What is the target here? It is a DUF3805 domain-containing protein from *Vibrio*, and the sequence shown may be only one domain of it. "DUF" marks a domain of unknown function. The binder is a nanobody, a single antibody domain that reaches its target mainly through three loops, CDR1, CDR2 and CDR3. Both chains are numbered sequentially from the first residue shown.

Target sequence: MSQYVHDGWSISLKNEWHSDNDENLVSFYDPQGHGVLQVSSYTKNTLVTESDLKELAREHIEAGARFKSYEQSGSQVITLAFGFDGIFWQYWYISIGSSALVVTYNCAEEDRNIEIESVKSMVSTIKAT

Starting nanobody, the first parent sequence: QVQLVESGGGLVQAGGSLRLSCAASGSISSIFSMGWYRQAPGKQRELVAVIFYTGFTIYADSVEGRSTISSDNAKNTVYLQLSSLKPEDTAVYYCNAALISRRALEGLQDYWGQGTQVTVSS

Backbone model:
């Protein structure tokens, strides 16, 4: 695995995965793969709370999406998955101090089980720098 | 494709107010978020405020209490009201939109406006 470092956070990537940094939105993908993992960061005036993360996820939770809440490397995480119009989505909302990270993976619905475990493995390495 | 057009910038005296507008046009898919960033000479672009499709907002520390972001979803338009302006608010203000692609493998798509100058005189 190789490490990608951005302003305030890092992720460890599997070797096949490339990065494309577009200012506020970083995209990670395997050129021979099935989907795209993206990270964006939003820094607020106070520490990001679990309540803030739930507000970001609110419409999906209210629409009945099952969600999980946990901690990794001192960061609160809310994750959920859903399908929409033939596309599979997995979201992670992660607090790092005063920054909320919005992490998304998507692929074609029929491919949802092909690389998601590799993606979850990489997302589990996200931490403050 | 998608164009973001900012308006409302200009020269204003310290203590004054401005309202910035940003209209999105073109092939507008689902909007995930719209927001405002700014860049002063010699500095990195920084978040000012963002509004998510849920109505949730985030404000940078530097503008907390002096700014309000709002949206008019029918017009695909976001507004930033800035008040109690200071010379350090002088910057180019950029509109940003993240849209949810309807096509697999495209994910979220990030779009930027051309920027509008805000100059706050002392």

Where on the target does the nanobody sit? The modelled site is a group of strands beside a helix. The strands offer L25, Y42, W89, Y91 and V102, a largely greasy and aromatic surface. The helix adds L56 among charged residues D52, E55, R58 and E59, and the acidic pair D22 and E23 lies at another edge. In the starting model, CDR2 covers the helix and Y42, while CDR3 lies over the strands.

How far can these answers be trusted? Every structure and every outcome below is a model's computed opinion of the interface; nothing was measured at the bench.

What happens when the binder's R102, in CDR3, gives way to proline in the candidate R102P? It comes out level with the parent sequence in the prediction, so the parent stays. The arginine makes only slight contact with the target's I87, and the proline does the same. The likely reading is that the arginine's charge has no partner here worth keeping.

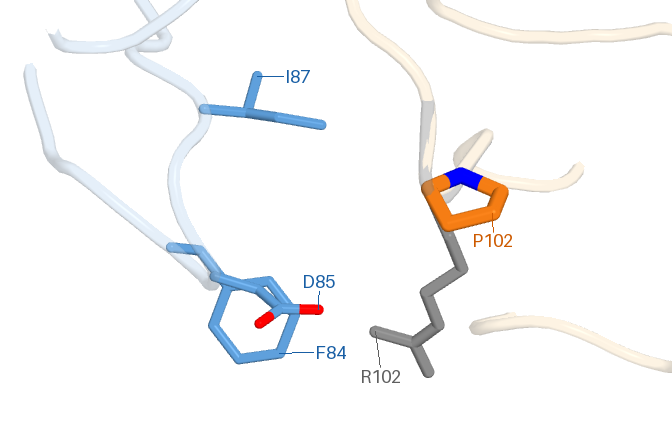
Close-up of R102P near target residues F84, D85 and I87, with the old side chain in gray, the new one in orange and the target in blue. In every panel, a dashed line is a polar contact in that particular model; the text goes by what most predictions agree on, which may be fewer bonds.

What if T54 in the binder's CDR2, beside the target's helix, becomes valine, as in T54V? By the score there is nothing to separate the candidate from the parent sequence, which is kept. The binder's backbone at this position holds a hydrogen bond to the target's R58 in both models, and valine adds contact with E59. Since the bond comes from the backbone, it probably doesn't depend on threonine's hydroxyl.

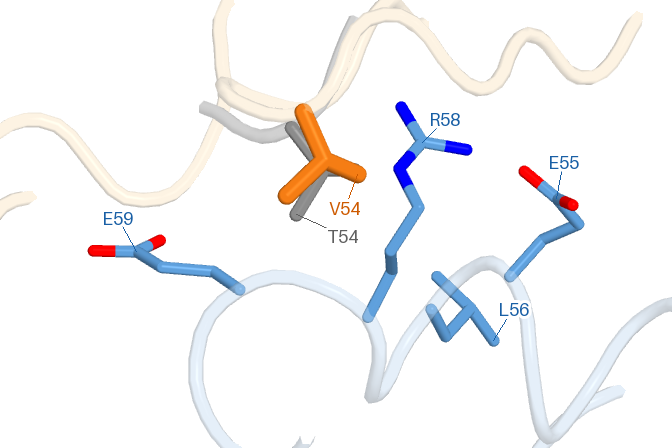
Close-up of T54V beside target residues E55, L56, R58 and E59.

And if L108, in the part of CDR3 that lies over the strands, is exchanged for phenylalanine in L108F? This candidate comes out ahead in the prediction and becomes the new parent sequence. Leucine offers a backbone hydrogen bond to the target's Q38; phenylalanine keeps it and also lies against L25, W89, Y91 and T104. An aromatic ring plausibly suits this greasy, aromatic patch, though a few contacts elsewhere shift too.

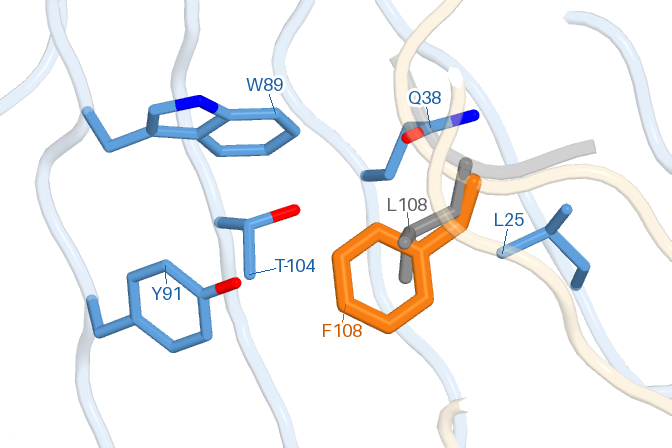
Close-up of L108F among target residues L25, Q38, W89, Y91 and T104.

What does asparagine do at CDR2 position 54, in T54N? The candidate is far inferior by the score, and the parent sequence stays. The threonine's backbone bond to the target's R58 disappears, and the asparagine side chain instead bonds to the backbone of A63. The neighboring Y53 of the binder also loses its contact with E59. Asparagine's polar side chain may favor a different partner, at the cost of the original arrangement.

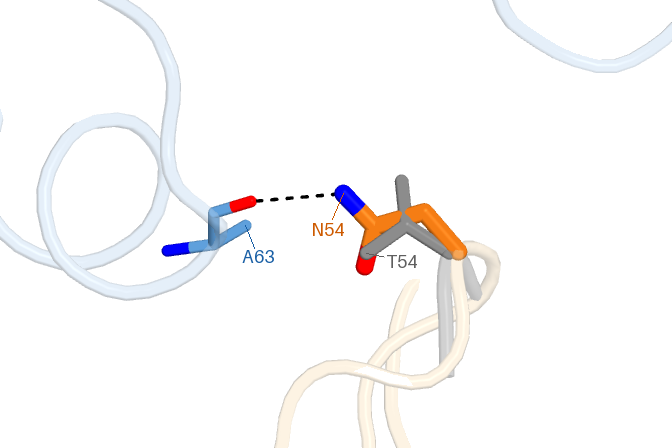
Close-up of T54N near target residue A63, with the old binder laid onto the new pose.

How does the binder's S101, in CDR3, respond to gaining one methyl group in S101T? The substitution leaves the candidate plainly behind in the prediction, so the parent sequence is retained. Serine has only light contact with the target's I87 and W89; threonine keeps just the touch on W89, while the binder's A104 gains contact with C107. These small changes don't account for the drop.

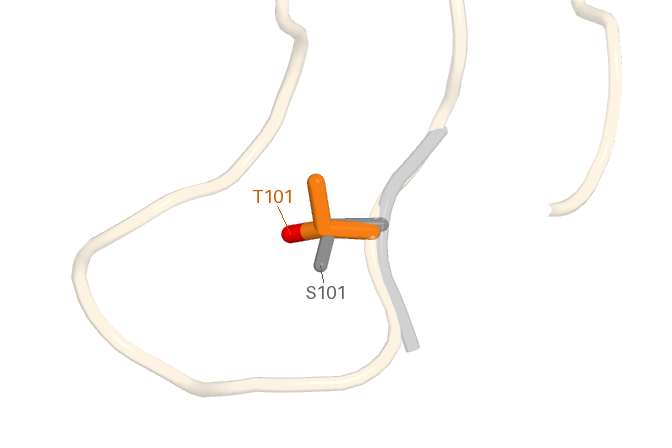
Close-up of S101T, with no target residue close enough to be drawn.

What becomes of CDR2 when the large ring of F52 is removed altogether, in F52G? The candidate falls far behind by the score, and the parent sequence is unchanged. In the parent, F52 rests against Y42 and L56 of the target. With glycine, the model no longer settles on a placement it trusts, so no new contacts can be read. Losing a large hydrophobic surface is a likely cause.

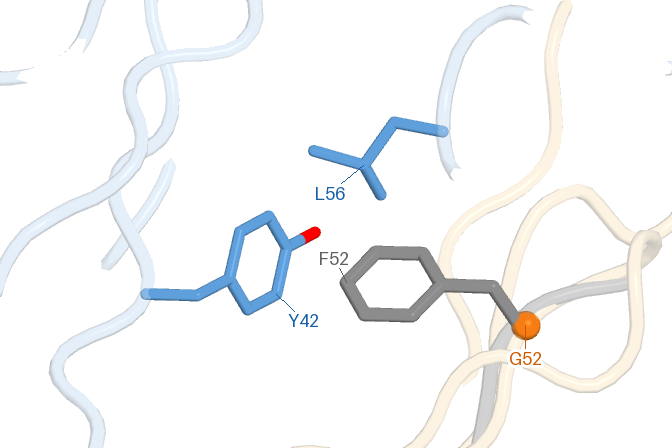
Close-up of F52G near target residues Y42 and L56, with the variant laid onto the earlier design's pose.

Would a hydroxyl on the ring at CDR3 position 108 matter, as in F108Y? In this parent sequence it is far inferior in the prediction, and phenylalanine stays. Yet tyrosine keeps every listed contact of phenylalanine, with L25, W89, Y91, T104 and Q38 of the target, and adds a hydrogen bond to Y91. Elsewhere, the binder's D110 comes close to the target's D22, which has the same charge. The contacts at position 108 don't explain so large a loss.

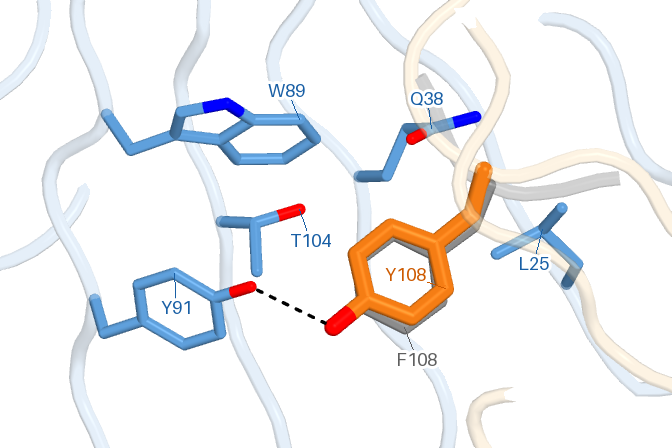
Close-up of F108Y among target residues L25, Q38, W89, Y91 and T104.

What if S101 in the binder's CDR3 loses its hydroxyl instead, in S101A? This candidate, too, comes out far behind, leaving the parent sequence in place. Serine's light contacts with I87 and W89 give little warning of it. The model has no placement it trusts for the alanine version, so its interface can't be compared, and the cause remains open.

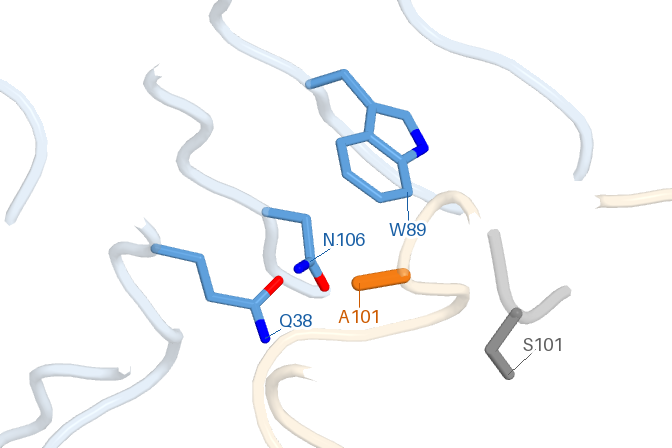
Close-up of S101A near target residues Q38, W89 and N106, with the variant laid onto the earlier design's pose.

What follows from stripping the side chain from L105, also in CDR3, with L105G? The candidate is superior by the score and becomes the parent sequence, now carrying both L108F and L105G. Leucine touches the target's G35, and its backbone bonds to N106; glycine gives up the first and keeps the second. The backbone bond evidently doesn't need the leucine side chain, but the contacts don't show why losing it helps.

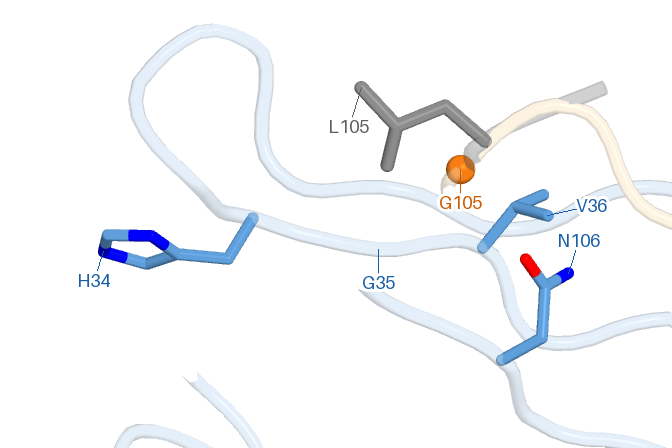
Close-up of L105G near target residues H34, G35, V36 and N106.

Can serine stand in for threonine at CDR2 position 54, in T54S? It finishes even with the parent sequence, which is kept. The backbone bond to the target's R58 survives, and the serine side chain gains a bond to the backbone of E55 while losing its contact with R58. Elsewhere, the binder's R45 forms a salt bridge with E23, and D110 loses its contact with L25. The small hydroxyl side chain seems an adequate substitute for threonine's.

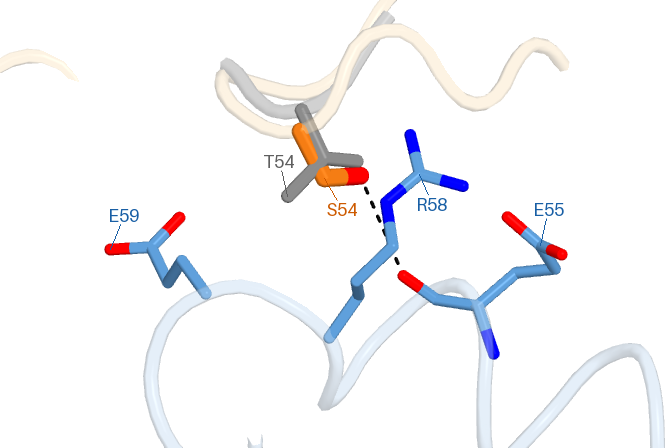
Close-up of T54S beside target residues E55, R58 and E59.

How does CDR3 take a large aromatic residue at position 101, in S101Y? The candidate comes out behind in the prediction, and the parent sequence keeps its serine. Despite its size, tyrosine makes only light contact with the target's W89 and loses the touch on I87, while the binder's A104 gains contact with C107. The added ring evidently finds little target surface to use, though that alone doesn't explain the decline.

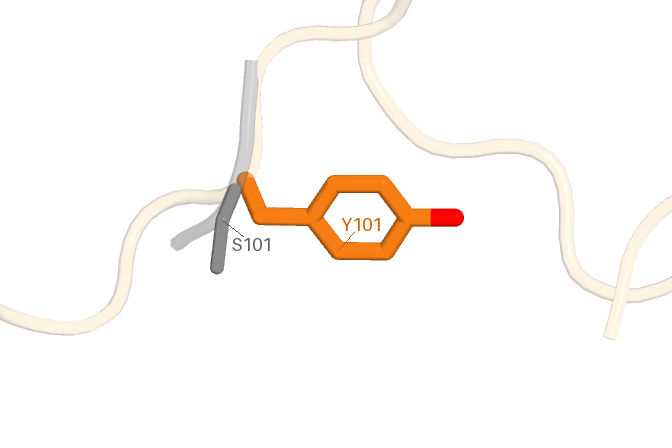
Close-up of S101Y, with no target residue close enough to be drawn.

What changes when D110, at the end of CDR3 near the target's acidic edge, becomes its neutral counterpart in D110N? The candidate is ahead by the score and becomes the parent sequence, adding D110N to the two earlier substitutions. Aspartate rests against L25; asparagine keeps that contact and bonds to N24 and to the backbone of D22. The binder's R45 now pairs with E23, and W112 bonds to D22. Removing a negative charge beside D22 and E23 is a reasonable explanation.

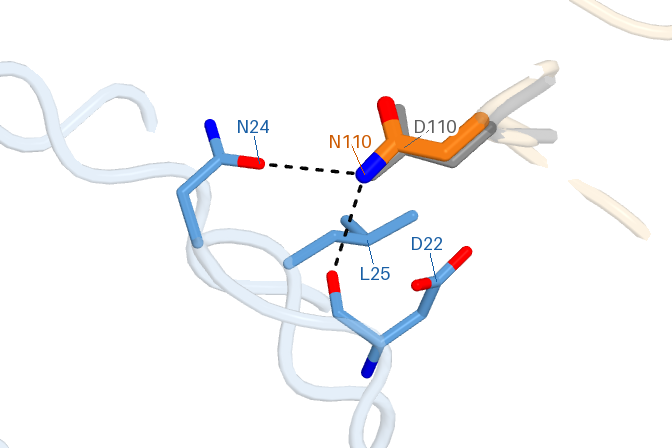
Close-up of D110N near target residues D22, N24 and L25.

Does CDR1 prefer a plain ring or a hydroxylated one at position 32, as tested by F32Y? The prediction puts the two level, and the parent sequence remains. Phenylalanine rests against the target's V102, whereas tyrosine spreads lighter contact over Y42, L56, Y93 and V102. Both are aromatic, which may be what counts here.

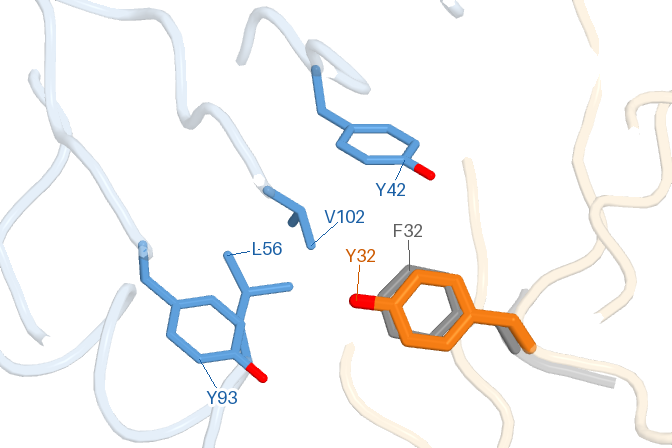
Close-up of F32Y among target residues Y42, L56, Y93 and V102.

What about the same exchange in CDR2, beside the helix, in F56Y? Again the score shows no real difference, and the parent sequence stands. Both rings lie against D52, E55 and L56 of the target. Tyrosine adds a hydrogen bond to D52, and the binder's F32 gains contact with Y42, but neither lifts the prediction. The shared ring probably does most of the work.

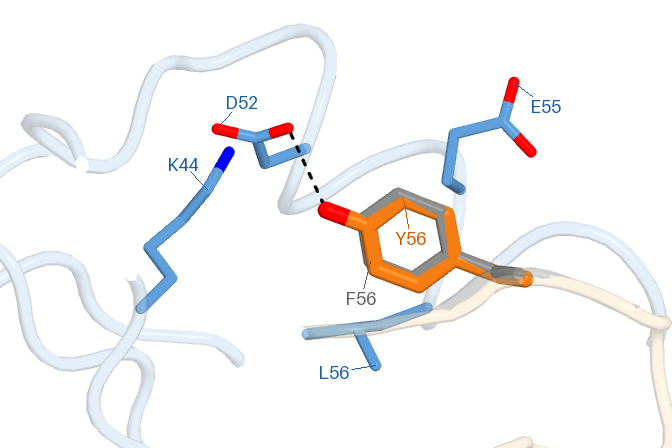
Close-up of F56Y near target residues K44, D52, E55 and L56.

Now that the parent sequence carries G105 and N110, how does tyrosine fare at position 108 when F108Y is tried again? This time it comes out level, and phenylalanine is kept. Tyrosine retains the backbone bond to Q38 and its contacts with W89, Y91 and T104, gains a bond to Y91, and loses L25. The tolerance seems to depend on the surroundings, but two residues differ from the earlier test, so neither can be given the credit.

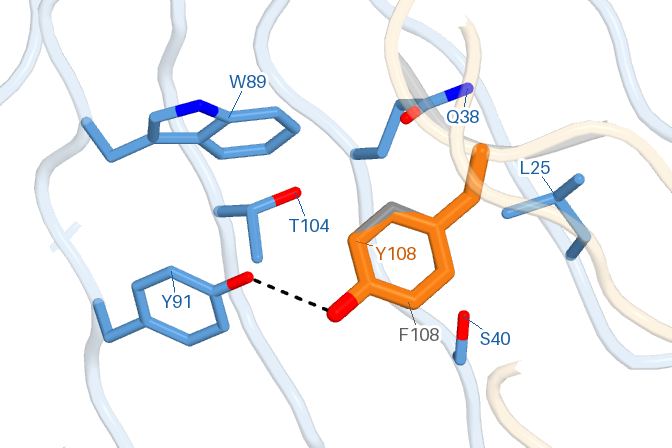
Close-up of F108Y in the later parent, among target residues L25, Q38, S40, W89, Y91 and T104.

Does the negative charge of E106, in CDR3, matter once it is replaced in E106N? The candidate matches the parent sequence in the prediction, and the parent stays. Glutamate and asparagine make the same light contacts with V36, Q38 and N106 of the target. The charge appears to have little to do at this spot.

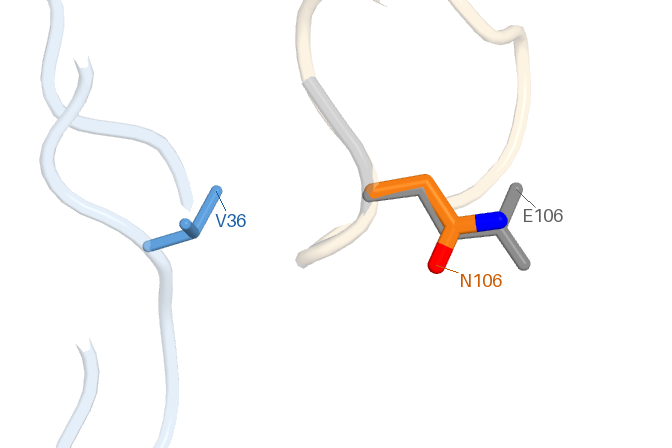
Close-up of E106N near target residue V36.

What if I58, the CDR2 residue that lies against the target's K44, turns smaller and more polar in I58T? The candidate is inferior by the score, and the parent sequence holds. Threonine loses K44 and only brushes E62, and the whole binder is placed differently. Less hydrophobic surface may weaken the predicted hold here, though the altered placement makes the local cause hard to isolate.

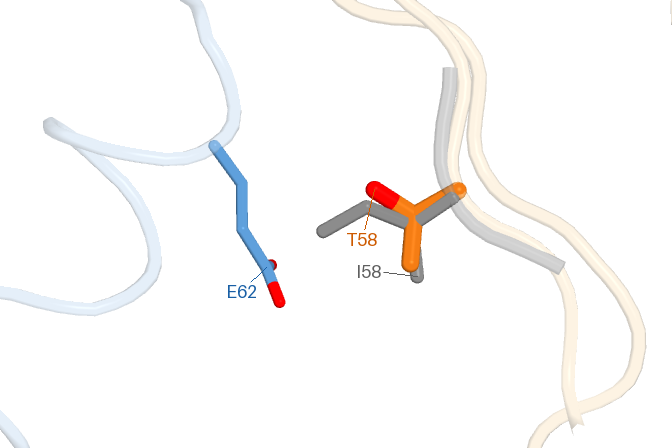
Close-up of I58T near target residue E62, with the old binder laid onto the new pose.

And if the same CDR2 position keeps its greasy character but changes shape, in I58L? Candidate and parent sequence come out even, so isoleucine remains. Leucine keeps the contact with K44, and the binder's F32 also gains contact with Y42. A hydrophobic side chain of similar size seems to be enough.

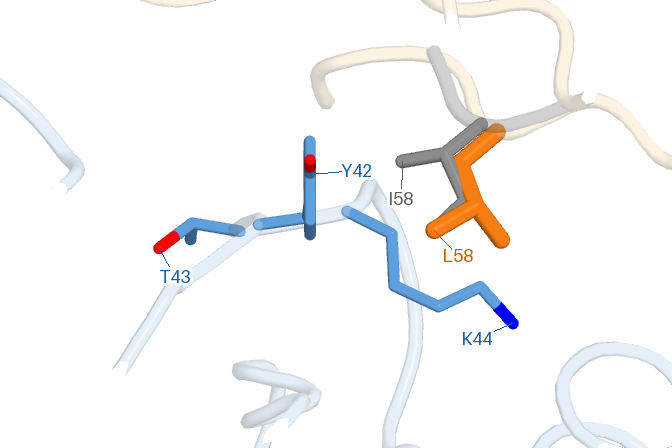
Close-up of I58L near target residues Y42, T43 and K44.

Which sequence stands at the end? The best design carries L108F, L105G and D110N, and it is far superior to the starting nanobody in the prediction.

Final nanobody: QVQLVESGGGLVQAGGSLRLSCAASGSISSIFSMGWYRQAPGKQRELVAVIFYTGFTIYADSVEGRSTISSDNAKNTVYLQLSSLKPEDTAVYYCNAALISRRAGEGFQNYWGQGTQVTVSS

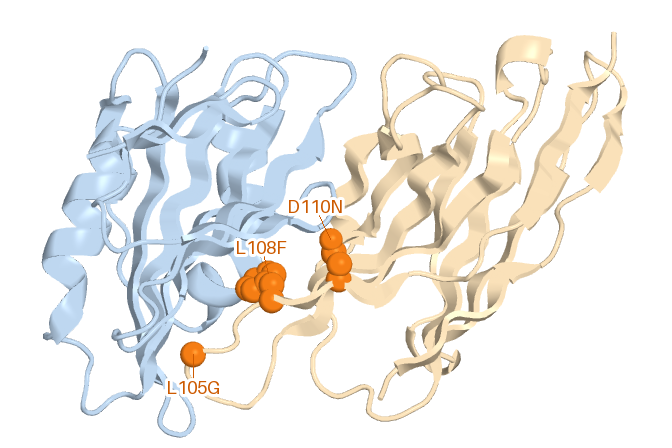
The whole final complex, with the target in pale blue, the binder in pale orange and the side chains that differ from the start as orange spheres.

What, then, does this target want from a binder? The predictions favor an aromatic residue at CDR3 position 108, over the patch formed by L25, W89, Y91 and T104. Phenylalanine is the safer choice, since tyrosine fell far behind in one parent and drew level in another. Near D22 and E23, they favor neutral asparagine over aspartate at 110, and it seems wise to avoid negative charge there.

In CDR2, F52 covers Y42 and L56, and removing its side chain is heavily penalized. Position 56 accepts either phenylalanine or tyrosine against the helix, as does position 32 in CDR1. Position 58 wants a hydrophobic side chain such as isoleucine or leucine; threonine does worse. At 54, threonine, valine and serine all keep the backbone bond to R58 and score alike, while asparagine loses it and should be avoided.

Some preferences have no clear explanation. Glycine is favored over leucine at 105, and serine at 101 is best left alone, since alanine, threonine and tyrosine all fall behind even though its contacts are slight. Positions 102 and 106 look more forgiving, each having accepted the one substitution tried.